# Mutating a nanobody against a bacterial HxlR-type protein

The nanobody covered a largely helical surface of its target, a bacterial HTH hxlR-type domain-containing protein. There, phenylalanine, leucine, methionine and proline side chains formed a hydrophobic patch bordered by arginines and aspartates. All structures and binding outcomes described here were predicted by computation, and none was measured.

Target sequence: MAVFDLLGRKWNMRILWELHKTSLSFRALQQSCDGMSPSVLNTRIKQLTDAKLVISSPEGYKLTALGTSLMETLDPLRDWSAQWKEQLSK

Starting nanobody: QVQLQESGGGLVQAGGSLRLSCAASGTTANILISGWYRQAPGKEREFVAAILRNGVTLYADSVKGRFTISRDNAKNTVYLQMNSLKPEDTAVYYCAVLKFNPATGDADTYWGQGTQVTVSS

The predicted pose of the binder on its target:
């Protein structure tokens, strides 16, 4: 599965983003991803696990080393930091 | 929001080279990944190459060593240099970007219209 197909599917990027912050149980992920049904979440977790980006543990779901590397590579907060610096310069 | 315009396609003999360009306009903030897909007649669209925000590049095995993806951030343009072209590279080539929405945490893929590449034997 190509990276665009995986990350462009609704919720996948959101789940990775939340797990990048901390490990979460299934229920905590549902709550962090407001409006997502258990059936949809199950499907998304399977896709991310099959892609070796997410793993389950006693503490809940968390990113693998590969998943963590991907999120650091993408750096989704980069433009937020630039926007923050712009606001401070006003 | 973001609009993508491909150029540089055409007809070339086997062993030749082409350079594709993808110019992005409109709202170009929060692009995480830019890349190329291709689709030959009767086949599914397949991944070719991608460049991540930090400059990391990814290639399909079928094009490694022959194709090079690059980016000019000042022009909001991504390039695909295609060398040692083969008849099996014949396809419509599509530019794509993955754009992050920080308000929702979702990402969406945006596609160009495609440019034809034809490699004659």
């Amino acid at each position: 599965m190509a990276v665009f197909d995986l990350l462009g599917r609704k919720w996948n990027m959101r789940i990775l983003w939340e797990l990048h912050k901390t490990s979460l149980s299934f229920r905590a992920l549902q709550q962090s991803c407001d409006g997502m049904s258990p059936s949809v979440l199950n499907t998304r977790i399977k896709q991310l696990t099959d892609a070796k980006l997410v793993i389950s543990s006693p503490e809940g779901y968390k990113l693998t080393a590969l998943g963590t590397s991907l999120m650091e590579t993408l750096d989704p907060l980069r433009d937020w930091s630039a926007q923050w610096k712009e606001q401070l310069s006003k | 929001q973001v609009q993508l315009q491909e150029s540089g396609g055409g007809l070339v003999q086997a062993g030749g080279s082409l350079r594709l360009s993808c110019a992005a306009s409109g709202t170009t903030a929060n692009i995480l990944i830019s890349g190329w897909y291709r689709q030959a007649p009767g086949k599914e669209r397949e991944f070719v190459a991608a460049i991540l925000r930090n400059g990391v590049t990814l290639y399909a095995d079928s094009v490694k060593g022959r194709f090079t993806i690059s980016r000019d951030n000042a022009k909001n343009t991504v390039y695909l240099q295609m060398n040692s072209l083969k008849p099996e590279d014949t396809a419509v080539y599509y530019c794509a970007v993955l754009k992050f929405n920080p308000a929702t945490g979702d990402a969406d893929t945006y596609w160009g219209q495609g440019t034809q590449v034809t490699v004659s034997s």

Residues are numbered sequentially along each chain, without an antibody numbering scheme. Each mutant was made from, and compared with, the best nanobody so far, called the template.

1. Arginine 53 was mutated to asparagine, asparagine 54 to threonine and threonine 104 to aspartate. In CDR2, Arg53 had formed a salt bridge with target Asp79, and Asn54 had touched target Thr73. In CDR3, the Thr104 backbone had hydrogen-bonded to target Arg14. The mutant ranked worse. It had no reliably modelled complex, so contacts could not explain why.

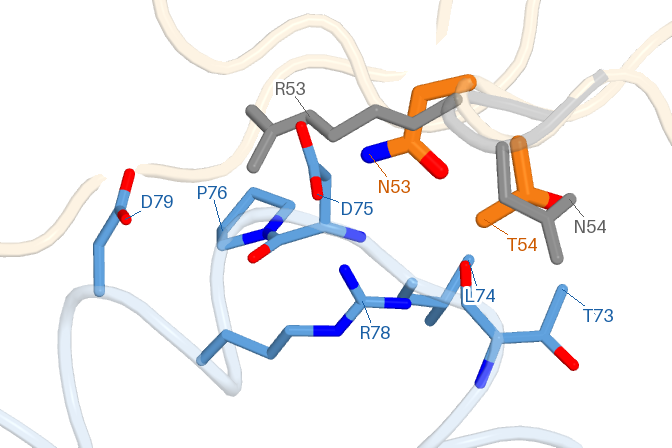
Arginine 53 to asparagine and asparagine 54 to threonine near target Thr73, Arg78 and Asp79, with old side chains gray, new ones orange and target residues blue. Only one of the repeated predictions is pictured each time, with dashes for its possible hydrogen bonds; the discussion ignores those that don't recur across predictions.

2. This mutant changed alanine 29 to serine, arginine 53 to asparagine and glycine 55 to lysine. Ala29 had grazed target Asp79, Arg53 had made its salt bridge close to target Arg78, and Gly55 had lacked a steady contact. Computed binding went up, and the mutant became the template. Asn53 hydrogen-bonded to target Arg78 and the target Leu74 backbone, while Ser29 and Lys55 added no contacts. Elsewhere, binder Asp106 gained a salt bridge with target Arg14. Relief of the repulsion between two arginines may have helped, although Asn53 was never tested alone and had not sufficed in mutant 1.

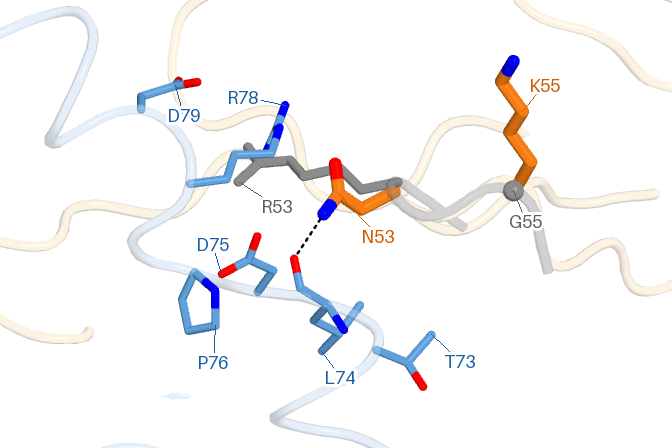
Arginine 53 to asparagine and glycine 55 to lysine, with target Leu74, Arg78 and Asp79.

3. Next came valine 56 to threonine, alanine 96 to glutamate and leucine 98 to methionine. Val56 had rested on target Thr73, Ala96 on target Phe4, and Leu98 on target Phe4 and Leu7. The result was a poorer predicted binder. Glu96 and Met98 kept those partners, but Thr56 only brushed its own. Placing a charge against an aromatic ring was one plausible cost, since carboxylates shed water reluctantly.

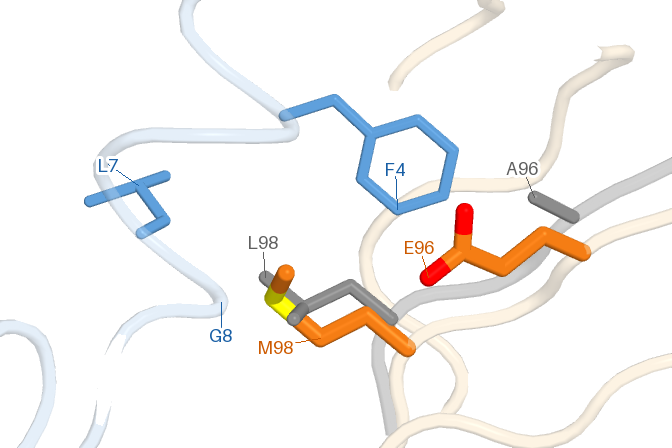
Leucine 98 to methionine and alanine 96 to glutamate beside target Phe4, Leu7 and Gly8.

4. Isoleucine 31 was changed to valine, asparagine 53 to aspartate and aspartate 106 to asparagine. Asn53 and the Ile31 backbone had hydrogen-bonded to target Arg78, and Asp106 had paired with target Arg14. Computed binding went down sharply. All these bonds disappeared, and Asn106 instead contacted target Lys10 and Trp11. Asp53 formed no salt bridge with target Arg78, despite their opposite charges. Losing polar anchors at both arginines probably contributed.

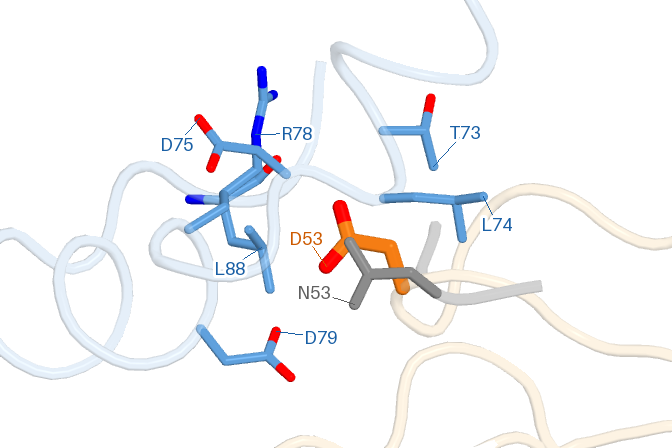
Asparagine 53 to aspartate among target Thr73, Leu74, Asp75 and Arg78.

5. In CDR1, threonine 28 went to isoleucine and glycine 35 to proline. Thr28 had made no lasting contact, and Gly35 had scarcely reached target Phe4. The pair ranked better and was carried forward. Pro35 now lay against that phenylalanine, as did binder Trp111, while Ile28 found no steady partner. The proline ring may have filled space beside the aromatic side chain, though the two mutations were not separated.

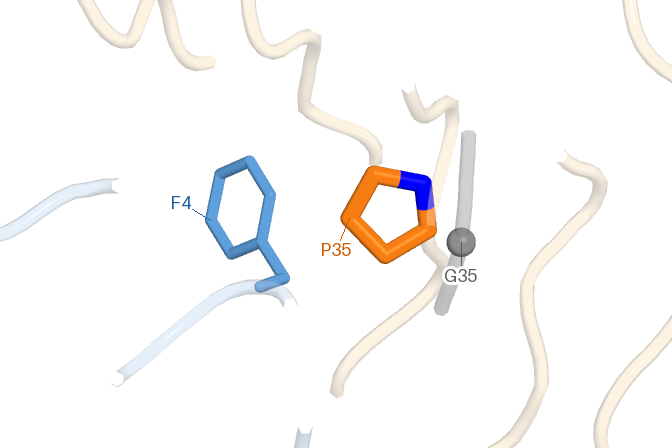
Glycine 35 to proline beside target Phe4.

6. Asparagine 30 to histidine was paired with isoleucine 33 to tryptophan. The Asn30 backbone had hydrogen-bonded to target Asp79, and Ile33 had contacted target Phe4 and Leu74. The mutations were predicted to impair binding greatly. No dependable pose emerged, so crowding by the bulky tryptophan remained a guess.

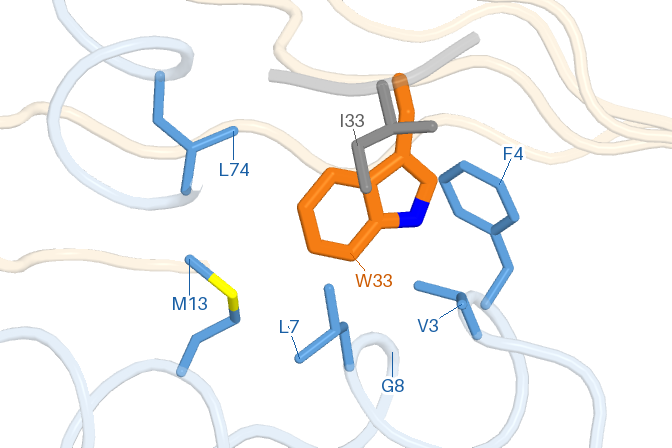
Isoleucine 33 to tryptophan near target Phe4, Leu7, Met13 and Leu74.

7. Serine 29 was mutated to glycine and aspartate 106 to tyrosine. Ser29 had lightly touched target Asp79, while Asp106 had held the salt bridge to target Arg14. This mutant ranked far worse. Gly29 had no steady contact, whereas Tyr106 lay against target Trp11 and Arg14 and hydrogen-bonded to target Arg14 and Asp34. These new contacts may have been a poor exchange for a charge pair, and glycine may also have loosened CDR1.

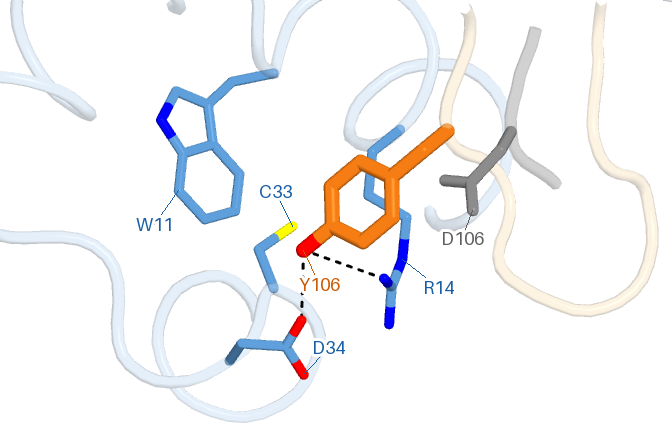
Aspartate 106 to tyrosine with target Trp11, Arg14 and Asp34.

8. Here the mutations were serine 29 to asparagine and leucine 32 to tyrosine. Ser29 had skimmed target Asp79, and Leu32 had sat against target Leu74 and Pro76. Predicted binding fell steeply. Asn29 had no stable partner, Tyr32 hardly reached target Leu74, and target Phe4 exchanged binder Ala96, Leu98 and Thr109 for binder Phe47 and Ala50. This suggested that the larger ring fitted poorly and displaced the nanobody.

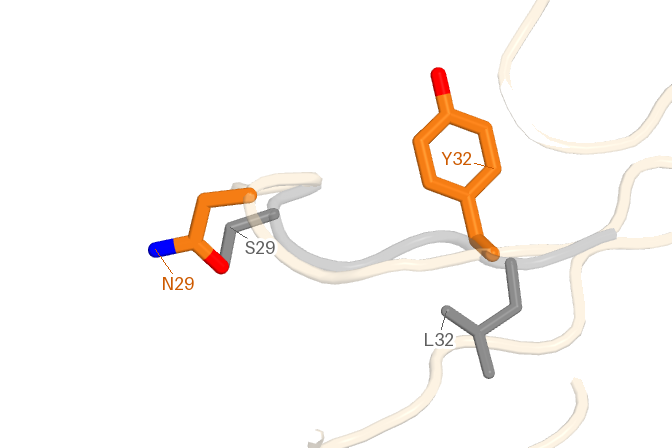
Leucine 32 to tyrosine and serine 29 to asparagine, with the old binder laid onto the new pose and no target residue close enough to draw.

9. Proline 35 was changed to threonine, leucine 52 to proline and phenylalanine 100 to tryptophan. Pro35 had touched target Phe4, Leu52 had covered target Thr73 and Leu74, and Phe100 had met target Met13, Trp17 and Pro76. The mutant was a much poorer predicted binder. It could not be placed confidently, and with hydrophobic contacts altered in all three CDRs, no single cause stood out.

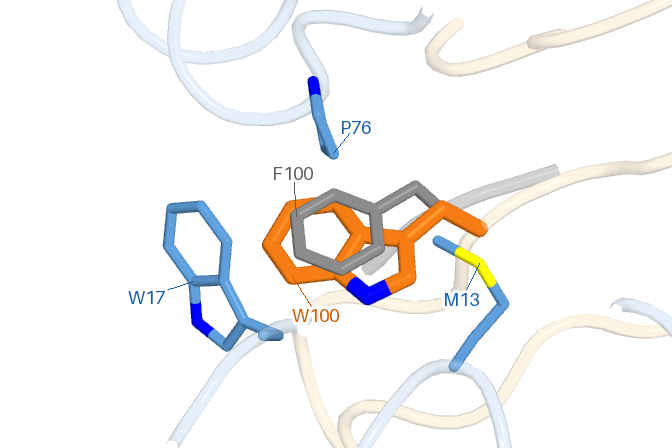
Phenylalanine 100 to tryptophan beside target Met13, Trp17 and Pro76.

10. This mutant combined serine 29 to asparagine, threonine 104 to glutamate and aspartate 106 to glutamate. Ser29 had grazed target Asp79, while Asp106 and the Thr104 backbone had engaged target Arg14. It ranked far worse. Asn29 and Glu104 preserved the old contacts, but Glu106 lost the salt bridge, and framework contacts shifted toward target Met1. Negative charge alone seemed insufficient at position 106, where side-chain length probably mattered too.

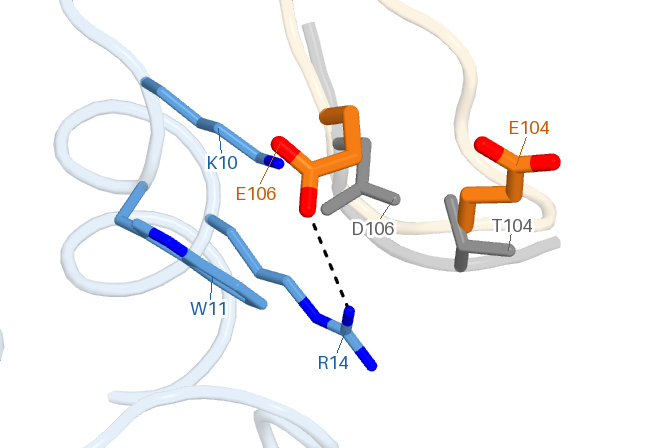
Threonine 104 to glutamate and aspartate 106 to glutamate near target Lys10, Trp11 and Arg14.

11. Leucine 32 went to isoleucine, alanine 96 to aspartate and phenylalanine 100 to arginine. Leu32 had contacted target Leu74 and Pro76, Ala96 target Phe4, and Phe100 target Met13, Trp17 and Pro76. A large drop in computed binding followed. There was no trustworthy pose to inspect, but two new charges facing a hydrophobic patch were a likely burden.

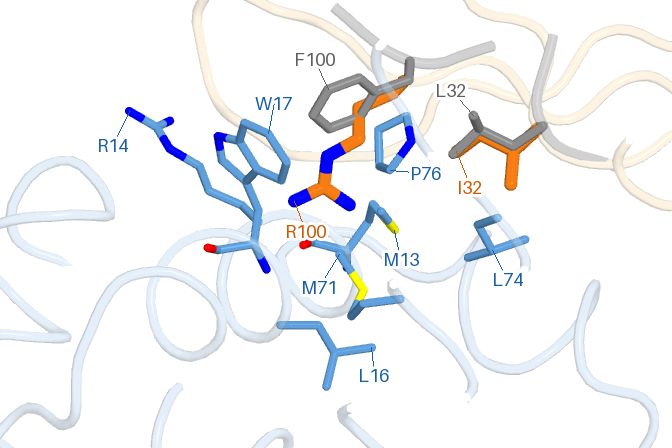
Leucine 32 to isoleucine and phenylalanine 100 to arginine, laid onto the template's pose near target Met13, Trp17, Leu74 and Pro76.

12. Proline 35 to tyrosine accompanied valine 97 to isoleucine. Pro35 had pressed against target Phe4, which Val97 had only brushed. The mutant ranked far below the template. Ile97 made no steady contact. Tyr35 still met target Phe4, but that ring left binder Tyr37 and Ala96 for binder Phe47, Ala50 and Leu52. Tyrosine was probably too large to preserve the pocket.

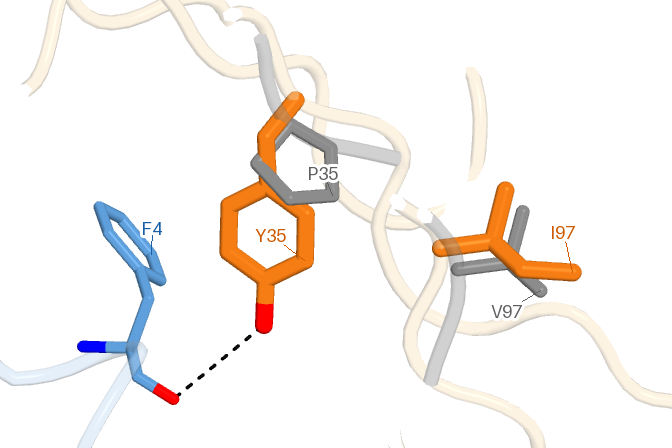
Proline 35 to tyrosine and valine 97 to isoleucine around target Phe4.

13. Proline 35 was returned to glycine, and aspartate 108 was mutated to glutamate. Pro35 had contacted target Phe4, whereas Asp108 had no regular partner. Computed binding went down. Gly35 scarcely touched the phenylalanine, binder Trp111 lost it, and Glu108 remained unengaged. This reversal of the contacts gained in mutant 5, with Ile28 still present, supported a packing role for proline.

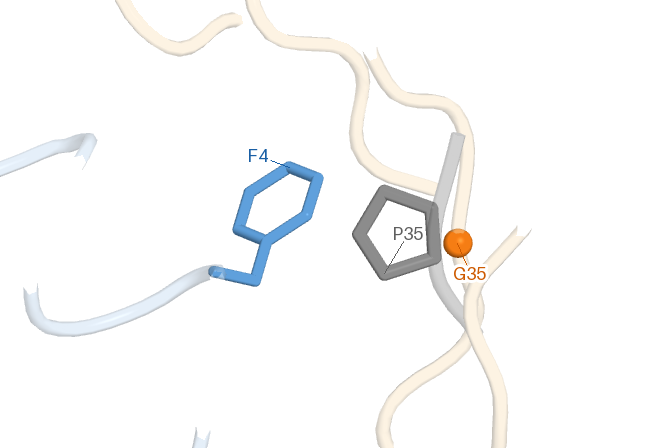
Proline 35 to glycine next to target Phe4.

14. Leucine 32 was changed to alanine and valine 56 to threonine. Leu32 had leaned on target Leu74 and Pro76, and Val56 on target Thr73. Together they were predicted to impair binding severely, and the modelled complex was unreliable. Alanine may have left a hydrophobic gap, though Thr56, also present in mutant 3, could have shared the blame.

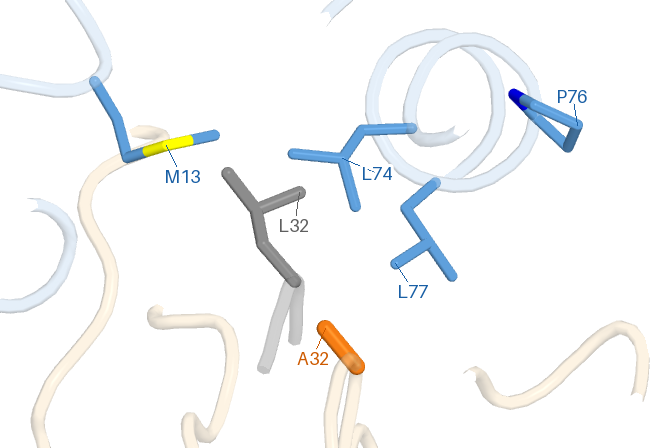
Leucine 32 to alanine near target Met13, Leu74 and Pro76.

15. The mutations were leucine 32 to arginine and asparagine 54 to threonine. Leu32 had covered target Leu74 and Pro76, while Asn54 had just reached target Arg78. This gave a far poorer predicted binder, whose position on the target was uncertain. A long, charged side chain presumably suited leucine's nonpolar site badly, but the effect of Thr54 could not be separated.

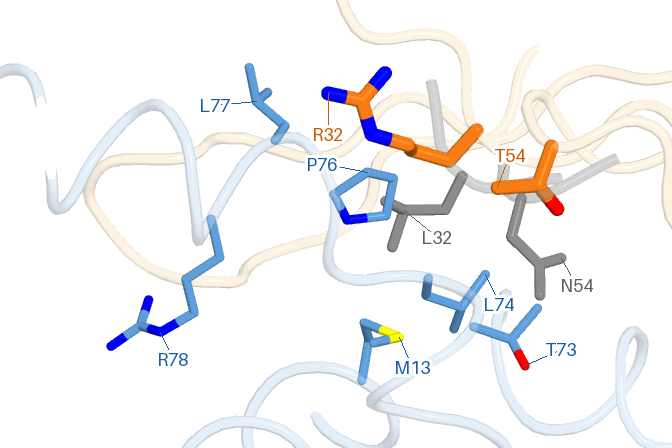
Leucine 32 to arginine and asparagine 54 to threonine with target Thr73, Leu74, Pro76 and Arg78.

16. In CDR3, proline 102 went to valine and aspartate 108 to glutamate. Pro102 had touched target Leu77, and Asp108 had made no steady contact. The pair was predicted to improve binding and entered the template. Val102 contacted target Leu77, Trp80 and Gln83, and its backbone hydrogen-bonded to that glutamine. Replacing proline frees a backbone amide and relaxes a loop, which may have allowed the closer fit. Glu108 still had no partner, making valine the likelier contributor.

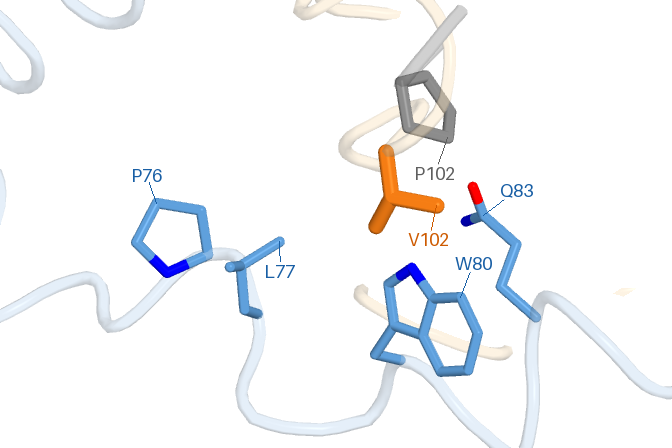
Proline 102 to valine beside target Leu77, Trp80 and Gln83.

17. Glycine 105 was mutated to phenylalanine and threonine 109 to aspartate. Gly105 had shared a backbone hydrogen bond with target Arg14, and Thr109 had touched target Phe4. The mutant ranked far worse. Both contacts survived, and Phe105 reached target Trp17, but binder Asp106 lost its salt bridge to target Arg14. That loss, or the new charge beside target Phe4, may have outweighed the added packing.

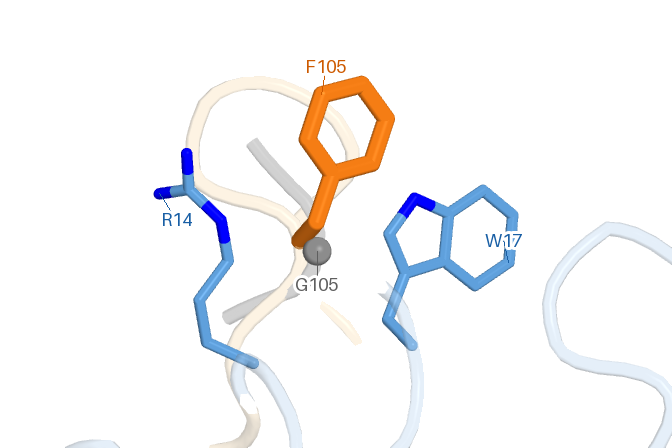
Glycine 105 to phenylalanine with target Arg14 and Trp17.

Mutant 16 was the best design overall, ranking far better than the start and giving a confidently predicted interface. It carried Ser29, Asn53 and Lys55 from mutant 2, Ile28 and Pro35 from mutant 5, and its own Val102 and Glu108.

Final nanobody: QVQLQESGGGLVQAGGSLRLSCAASGTISNILISPWYRQAPGKEREFVAAILNNKVTLYADSVKGRFTISRDNAKNTVYLQMNSLKPEDTAVYYCAVLKFNVATGDAETYWGQGTQVTVSS

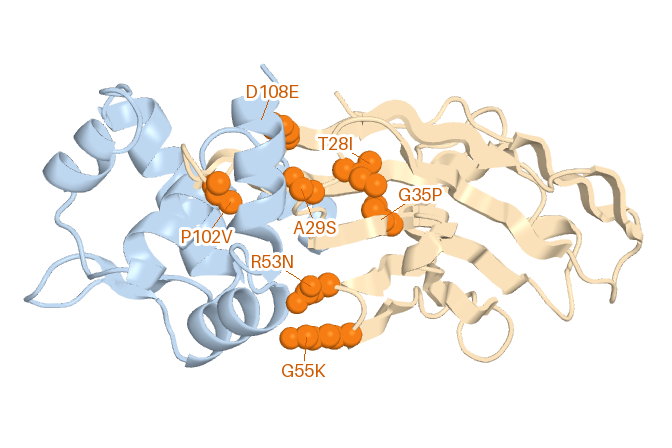
The whole final complex, with the target pale blue, the binder pale orange and side chains that differ from the start as orange spheres.

Against this target, the predictions favored a closely fitted hydrophobic center. Binder Ile33, Pro35, Tyr37, Ala96, Leu98, Thr109 and Trp111 surrounded target Phe4, with compact proline preferred at position 35. Binder Leu32 covered target Leu74 and Pro76, the aromatic Phe100 met target Met13 and Trp17, and the small, nonpolar Val102 reached target Leu77 and Trp80.

Around that center, they favored precisely placed polar groups: a neutral asparagine at binder position 53 for target Arg78, and a short, acidic aspartate at 106 for target Arg14, supported by the binder backbone at 104 and 105. In the final model, binder Ser29 and Lys99 also bonded to target Glu86.

The predictions disfavored mutants that put charges against the hydrophobic patch, added bulky rings at binder positions 32, 33 or 35, otherwise replaced binder Leu32, or broke the salt bridge to target Arg14. Because mutations always came in groups, these preferences for individual residues remained inferences.